The surface this nanobody covers lies near the N-terminus of its target, a STAS domain-containing protein from Methanobrevibacter. It takes in the first strand, nearby helical stretches and a few loop residues, and it mixes hydrophobic side chains with charged ones.

The target sequence, which may be one domain of the protein: MLINIGAEFGTHLETSEVAVELIDILNKIPKDDFIIDFKDVSFITMNFAQAYYNAKYQSEKRISEINISDEISVVMGAADEACNP

The starting nanobody: EVQLVESGGGLVQPGGSLRLSCAASGFDFDIFSMSWVRQAPGKGLEWVATISAVSLSTDYVDSVKGRFTISRDNAKKSLYLQMNSLRAEDTAVYYCAASYFGDDSDPTAADYRGQGTLVTVSS

All structures here are modeled, and every effect on binding is a prediction rather than a measurement. Residues are numbered sequentially along each chain, not by an antibody scheme. Every swap is in the nanobody, and each mutant is compared with the parent, the best design up to that point.

What happens with D28W in CDR1 and G102T in CDR3?

Prediction: The mutant is predicted to bind worse than the starting design, which remains the parent. An acid becomes a large aromatic residue and a glycine gains a branched side chain. Neither design can be placed reliably on the target, so contacts cannot explain the difference.

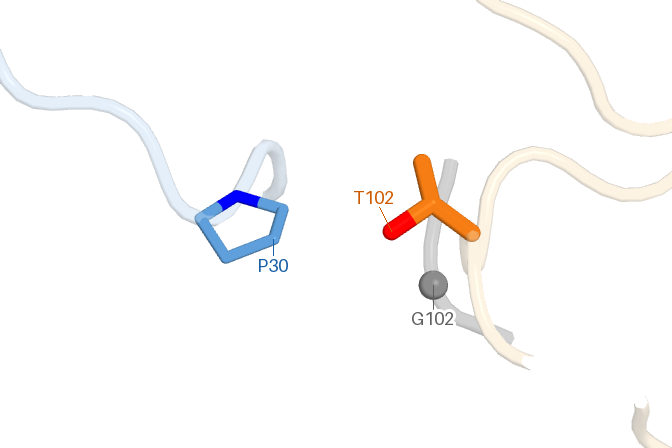
G102T near target Pro30, with the parent laid onto the mutant's pose; in close-ups the old side chain is gray, the new one orange and target residues blue. Throughout, dashed lines are the polar contacts of just the one model drawn; some don't hold up in repeat predictions, and the text doesn't count them.

How does the nanobody respond to V54T and S57V, both in CDR2?

Prediction: Together they are predicted to improve binding greatly, and this mutant becomes the parent. A defined pose now emerges. The binder's Thr54 hydrogen bonds to the backbone of target Glu8 and rests against target Phe9 and Glu21, while its Val57 lies against target Ala7, Glu8 and Phe9. Threonine keeps valine's shape but adds a hydroxyl, and valine offers more nonpolar surface than serine. Either or both could account for the gain.

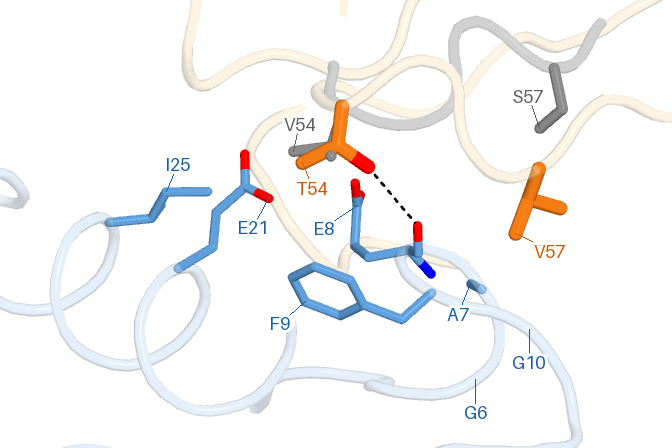
V54T and S57V beside the target's Gly6 to Gly10 stretch, Glu21 and Ile25.

What does D111E in CDR3 do?

Prediction: Binding is predicted to stay about the same, and the parent is kept. The swap lengthens the side chain while preserving its charge, and neither acid makes a lasting contact with the target.

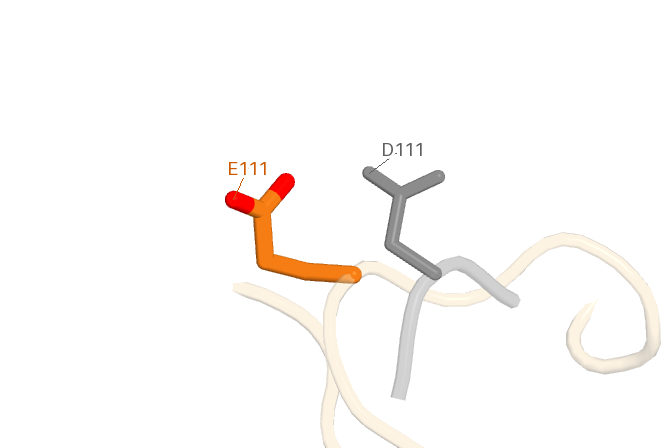
D111E, with no target residue near enough to draw.

What follows from pairing L56K in CDR2 with G102R in CDR3?

Prediction: This mutant is predicted to bind far worse and is set aside. In the parent, Leu56 leans on target Phe9, while the backbone of Gly102 hydrogen bonds to target Glu8 and to the backbone of target Asn4. With long, positive side chains at both positions, the model no longer finds a convincing placement. The pair alone cannot show which swap is responsible.

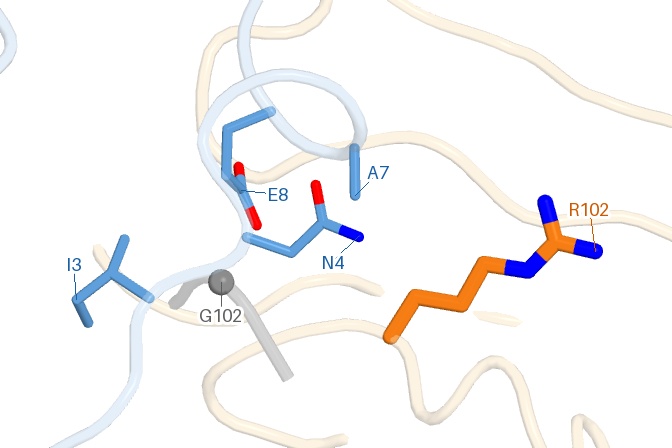
G102R among target Ile3, Asn4, Ala7 and Glu8, with the mutant laid onto the parent's pose.

And G102A on its own?

Prediction: The swap is predicted to impair binding severely, so glycine stays. One added methyl group is enough to leave the pose uncertain. Bonding to the backbone of target Asn4 brings the loop very near the target's strand, so there may be no room for a side chain, or the loop may need a conformation that glycine adopts most easily.

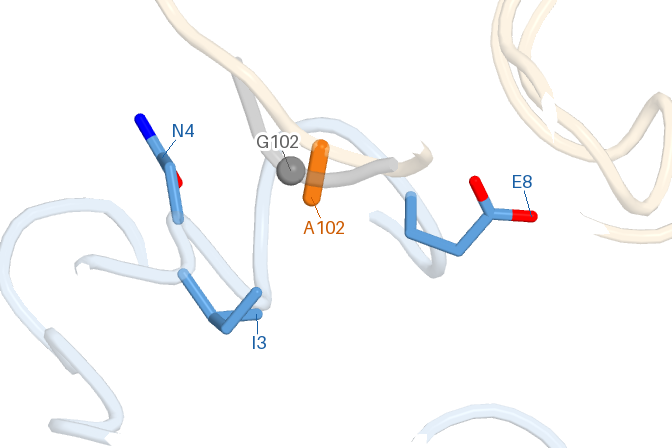
G102A with target Ile3, Asn4 and Glu8.

What is the effect of A53H in CDR2?

Prediction: The mutant is predicted to bind much worse, and the parent stands. The binder's His53 keeps alanine's backbone hydrogen bond to target Glu8, adds hydrogen bonds to target Glu8 and Glu21, and touches target Phe9 and Ile25. Binder Ser33 and Tyr100 gain contacts too. However, binder Thr54 loses its bond to the target's backbone, and both it and neighboring Leu56 leave target Phe9. The larger ring seems to win its contacts by displacing the rest of CDR2.

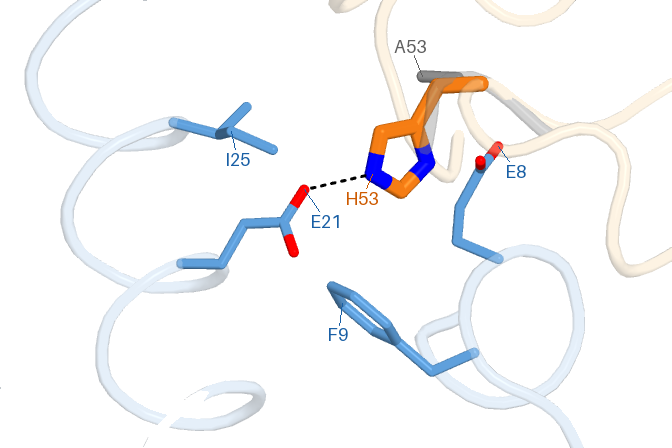
A53H alongside target Glu8, Phe9, Glu21 and Ile25.

How do T54I and L56G fare together in CDR2?

Prediction: They are predicted to impair binding sharply and are not kept. Isoleucine lacks the hydroxyl that binder Thr54 offers the backbone of target Glu8, and glycine removes the side chain that meets target Phe9. The mutant has no dependable pose, and either loss could contribute.

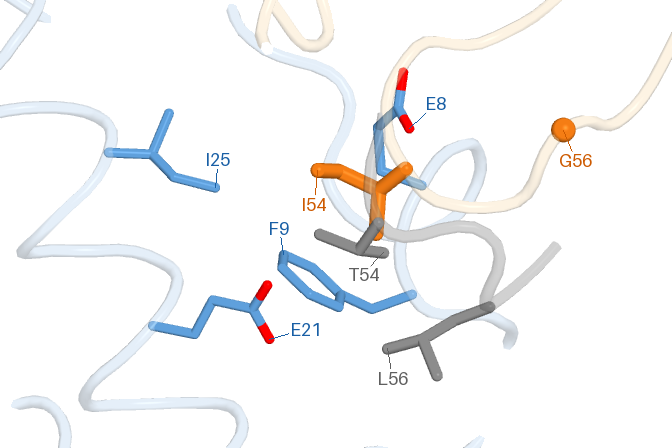
T54I and L56G with target Glu8, Phe9, Glu21 and Ile25.

What about the adjacent CDR2 swaps S52P and A53V?

Prediction: With both, the nanobody is predicted to bind far worse, leaving the parent unchanged. The binder's Val53 preserves the backbone bond to target Glu8. Its Pro52 still touches that glutamate but cannot donate serine's hydrogen bond to the glutamate's backbone. Elsewhere, binder Ser33 gains a bond to target Glu8, and binder Val57 leaves target Ala7. The missing hydroxyl is a plausible cause, though proline's rigidity or valine's bulk may also matter.

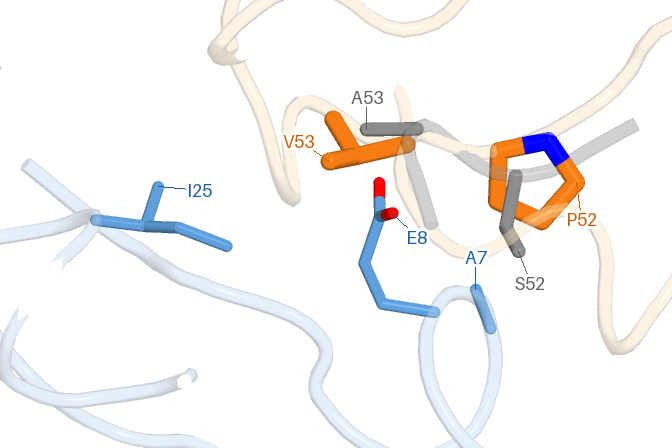
S52P and A53V near target Ala7, Glu8 and Ile25.

What comes of I31L in CDR1 with S99N in CDR3?

Prediction: The mutant is predicted to bind better and becomes the parent. The contacts do not explain why. The binder's Ile31 sits against target Ile25, whereas its replacement only grazes target Ile25 and Ile29. Binder position 99 has no persistent partner on the target before or after, and binder Val57 loses touch with target Ala7. Both swaps carry forward, with neither singled out for credit.

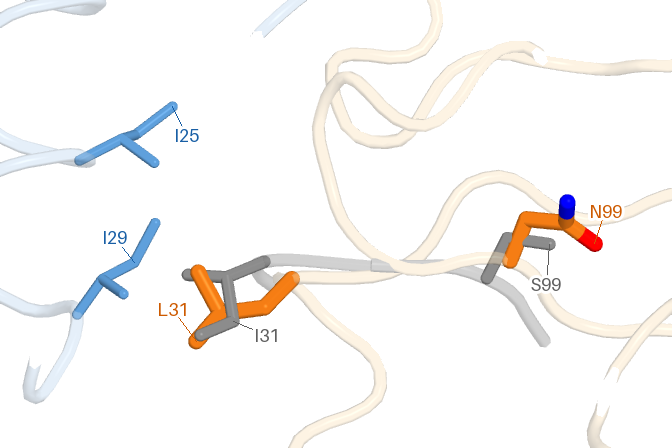
I31L and S99N with target Ile25 and Ile29.

How does L56R in CDR2 compare with the parent?

Prediction: It is predicted to improve binding and is carried forward. Like leucine, the binder's Arg56 lies against target Phe9, but it also forms a salt bridge with target Glu21. Arginine probably suits this spot because its long stem can cover the aromatic ring while its charged tip reaches the acid. Binder Thr54 now rests on target Glu21, giving up target Phe9 and the bond to the backbone of target Glu8, so that bond appears dispensable here.

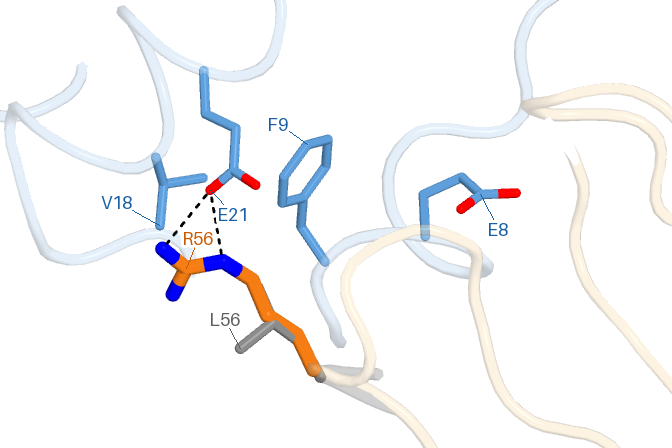
L56R among target Glu8, Phe9, Val18 and Glu21.

What does F101Y change in CDR3?

Prediction: This swap is predicted to impair binding greatly, and phenylalanine is retained. The binder's Phe101 occupies a largely hydrophobic pocket formed by target Ile3, Glu8, Phe9, Leu22, Ile25 and Ile29. Tyrosine keeps most of these neighbors and reaches target Leu26, but trades nonpolar contact with target Leu22 for a hydrogen bond to its backbone. That bond probably fails to repay the cost of stripping water from the hydroxyl and fitting it into the pocket.

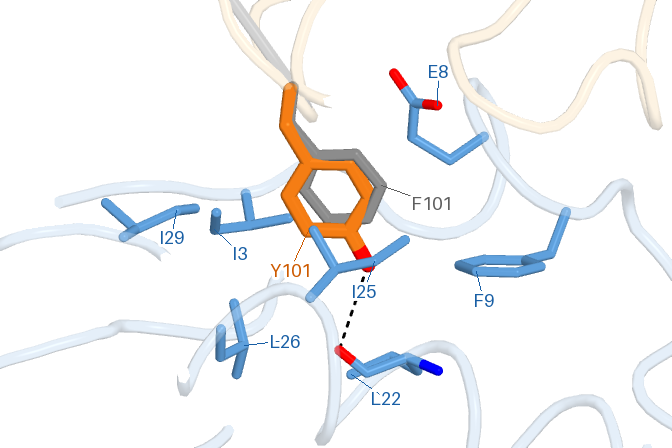
F101Y surrounded by target Ile3, Glu8, Phe9, Leu22, Ile25, Leu26 and Ile29.

Where does D103S in CDR3 lead?

Prediction: The mutant is predicted to bind about as well as the parent, which stays. The binder's Asp103 has no stable contact with the target, and serine merely brushes target Ala7. This side chain seems to contribute little, despite its place in a contacting loop.

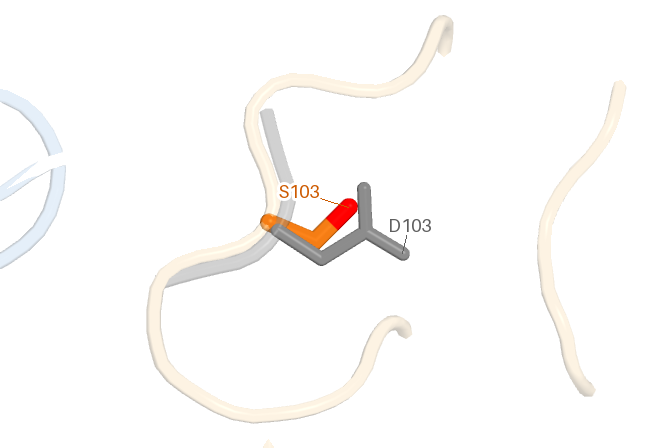
D103S, with no target residue within drawing distance.

What if A53I in CDR2 is combined with G102R in CDR3?

Prediction: The combination is predicted to bind worse and is dropped. The binder's Ile53 keeps its backbone bond to target Glu8 and reaches target Ile25, but its Arg102 loses glycine's bonds to target Asn4 and Glu8. Binder Phe101 also parts from target Phe9, Leu22 and Ile25. New contacts with target Ala7, Lys28 and Pro30 apparently do not make up for what looks like a partial withdrawal of CDR3 from the pocket.

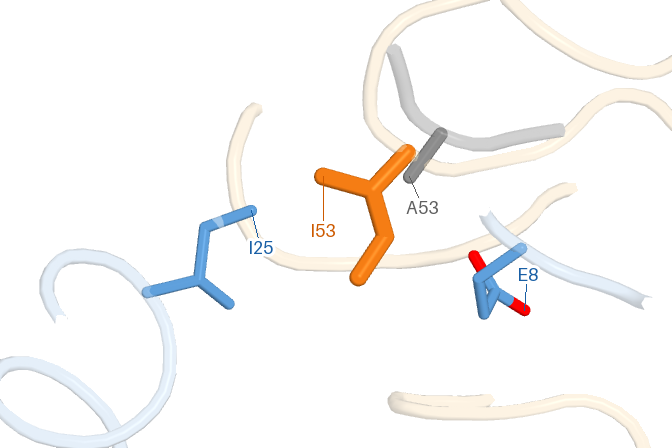
A53I beside target Glu8 and Ile25.

How do the CDR3 swaps Y100M and G102Y turn out?

Prediction: They are predicted to impair binding heavily, and neither is kept. The binder's Tyr100 covers target Met1 and Ile29, whereas methionine there finds no regular partner. The new Tyr102 takes over that patch and touches target Ile3, but glycine's backbone bonds are gone, and binder Phe101 loses target Phe9, Leu22 and Ile29. Moving the tyrosine along the loop seems to preserve surface coverage at the expense of deeper contacts.

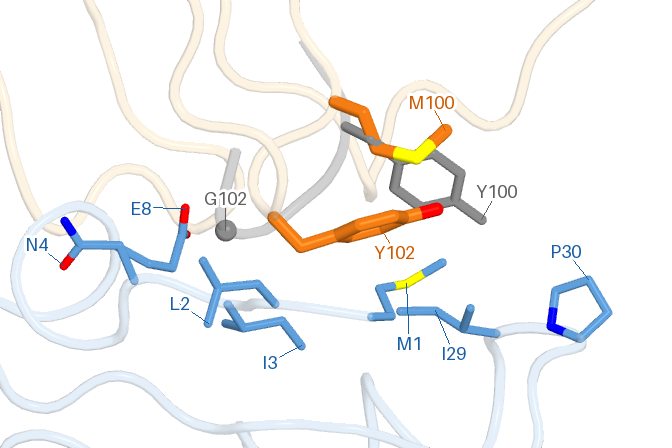
Y100M and G102Y with target Met1 to Asn4, Glu8, Ile29 and Pro30.

What results from S52G with R56S in CDR2?

Prediction: This mutant is predicted to bind worse, so the parent continues. The binder's Gly52 makes only glancing contact with target Glu8 and no hydrogen bond to its backbone. Its Ser56 still meets target Phe9 but cannot form the salt bridge with target Glu21. These polar losses likely outweigh the contacts gained with target Phe9, Leu26 and Lys28, although their shares cannot be separated.

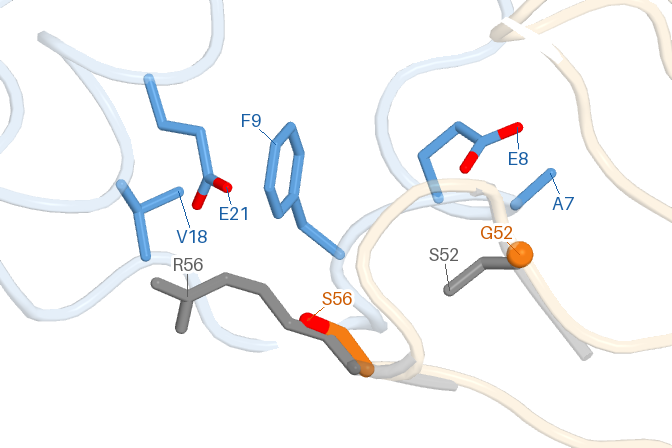
S52G and R56S near target Ala7, Glu8, Phe9, Val18 and Glu21.

What does the single CDR2 swap S52R bring?

Prediction: The nanobody is predicted to bind far worse, and serine stays. The binder's Arg52 forms a salt bridge with target Glu8, but the hydrogen bonds that binder Ser52 and Ala53 make with that residue disappear. Other contacts shift as well: binder Thr54 moves from target Glu21 to target Phe9, and binder Phe101 loses target Ile29. A close fit around the glutamate appears to count for more than matching its charge.

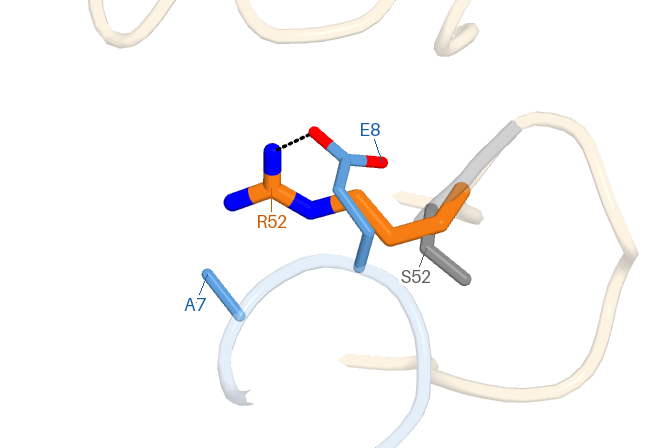
S52R with target Ala7 and Glu8.

How does CDR2 take S52H together with A53H?

Prediction: The pair is predicted to impair binding severely and is not adopted. Rings replace the small residues that hydrogen bond to target Glu8, and the mutant cannot be positioned with confidence. Crowding is a reasonable guess, consistent with the result for A53H alone.

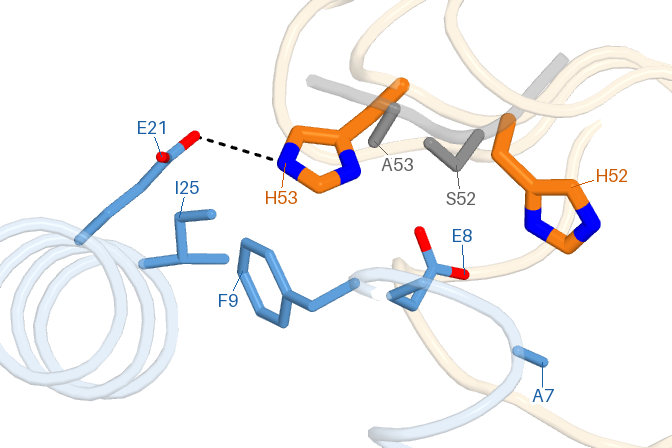
S52H and A53H among target Ala7, Glu8, Phe9, Glu21 and Ile25.

What happens when F101Y is joined by D104T in CDR3?

Prediction: The mutant is predicted to bind much worse, and the parent is retained. The binder's Tyr101 again bonds to the backbone of target Leu22. Its Thr104 still touches target Asn4 but lacks aspartate's hydrogen bond to that residue and its salt bridge with target Lys39, while removing a negative charge close to target Asp40. Since F101Y alone carries a large predicted penalty, the effect of D104T remains unclear.

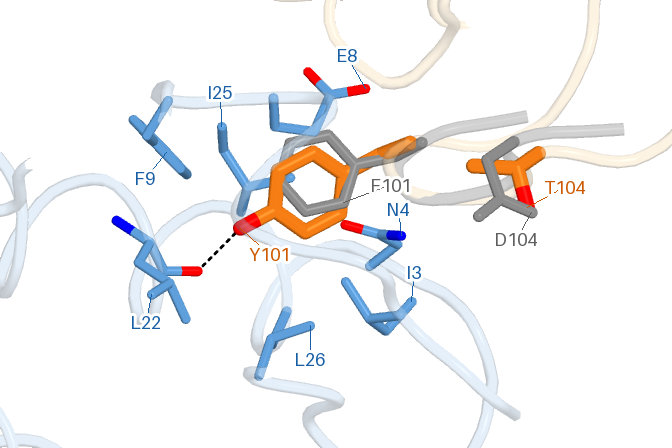
F101Y and D104T with target Ile3, Asn4, Glu8, Phe9, Leu22, Ile25 and Leu26.

The best design overall carries I31L, T54 from V54T, L56R, S57V and S99N. It has a confidently modeled interface and is predicted to bind far better than the starting nanobody.

Its sequence: EVQLVESGGGLVQPGGSLRLSCAASGFDFDLFSMSWVRQAPGKGLEWVATISATSRVTDYVDSVKGRFTISRDNAKKSLYLQMNSLRAEDTAVYYCAANYFGDDSDPTAADYRGQGTLVTVSS

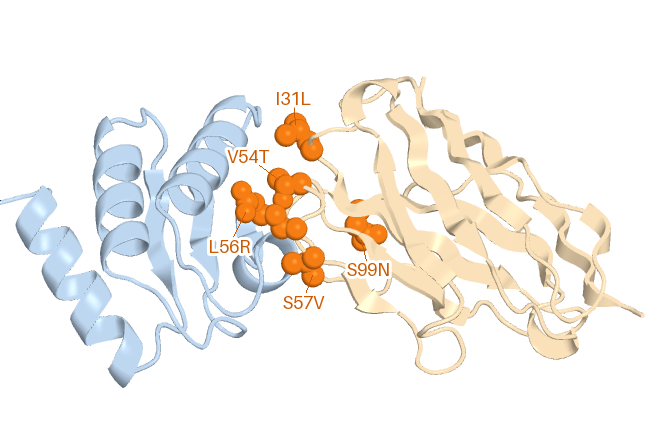
The whole final complex, with the target pale blue, the binder pale orange and the side chains that differ from the start as orange spheres.

What does this target want from a binder?

In CDR3, the predictions favor Phe101, a nonpolar ring for the pocket lined by target Ile3, Phe9, Leu22, Ile25 and Ile29, followed by Gly102, whose backbone bonds to target Asn4 and Glu8. On either side, binder Tyr100 covers target Met1 and Ile29, and binder Asp104 engages target Asn4 and Lys39, though neither is tested alone. In CDR2, they favor the small Ser52 and Ala53 against target Glu8, and Arg56 to span target Phe9 and Glu21. The binder's compact Thr54 and Val57, favored as a pair, adjoin the same patch.

The predictions argue against a hydroxyl on the ring at binder position 101, a side chain at 102, and bulky residues at 52 or 53, even when these add hydrogen bonds or a salt bridge. The swaps tried at binder positions 103 and 111 make little predicted difference.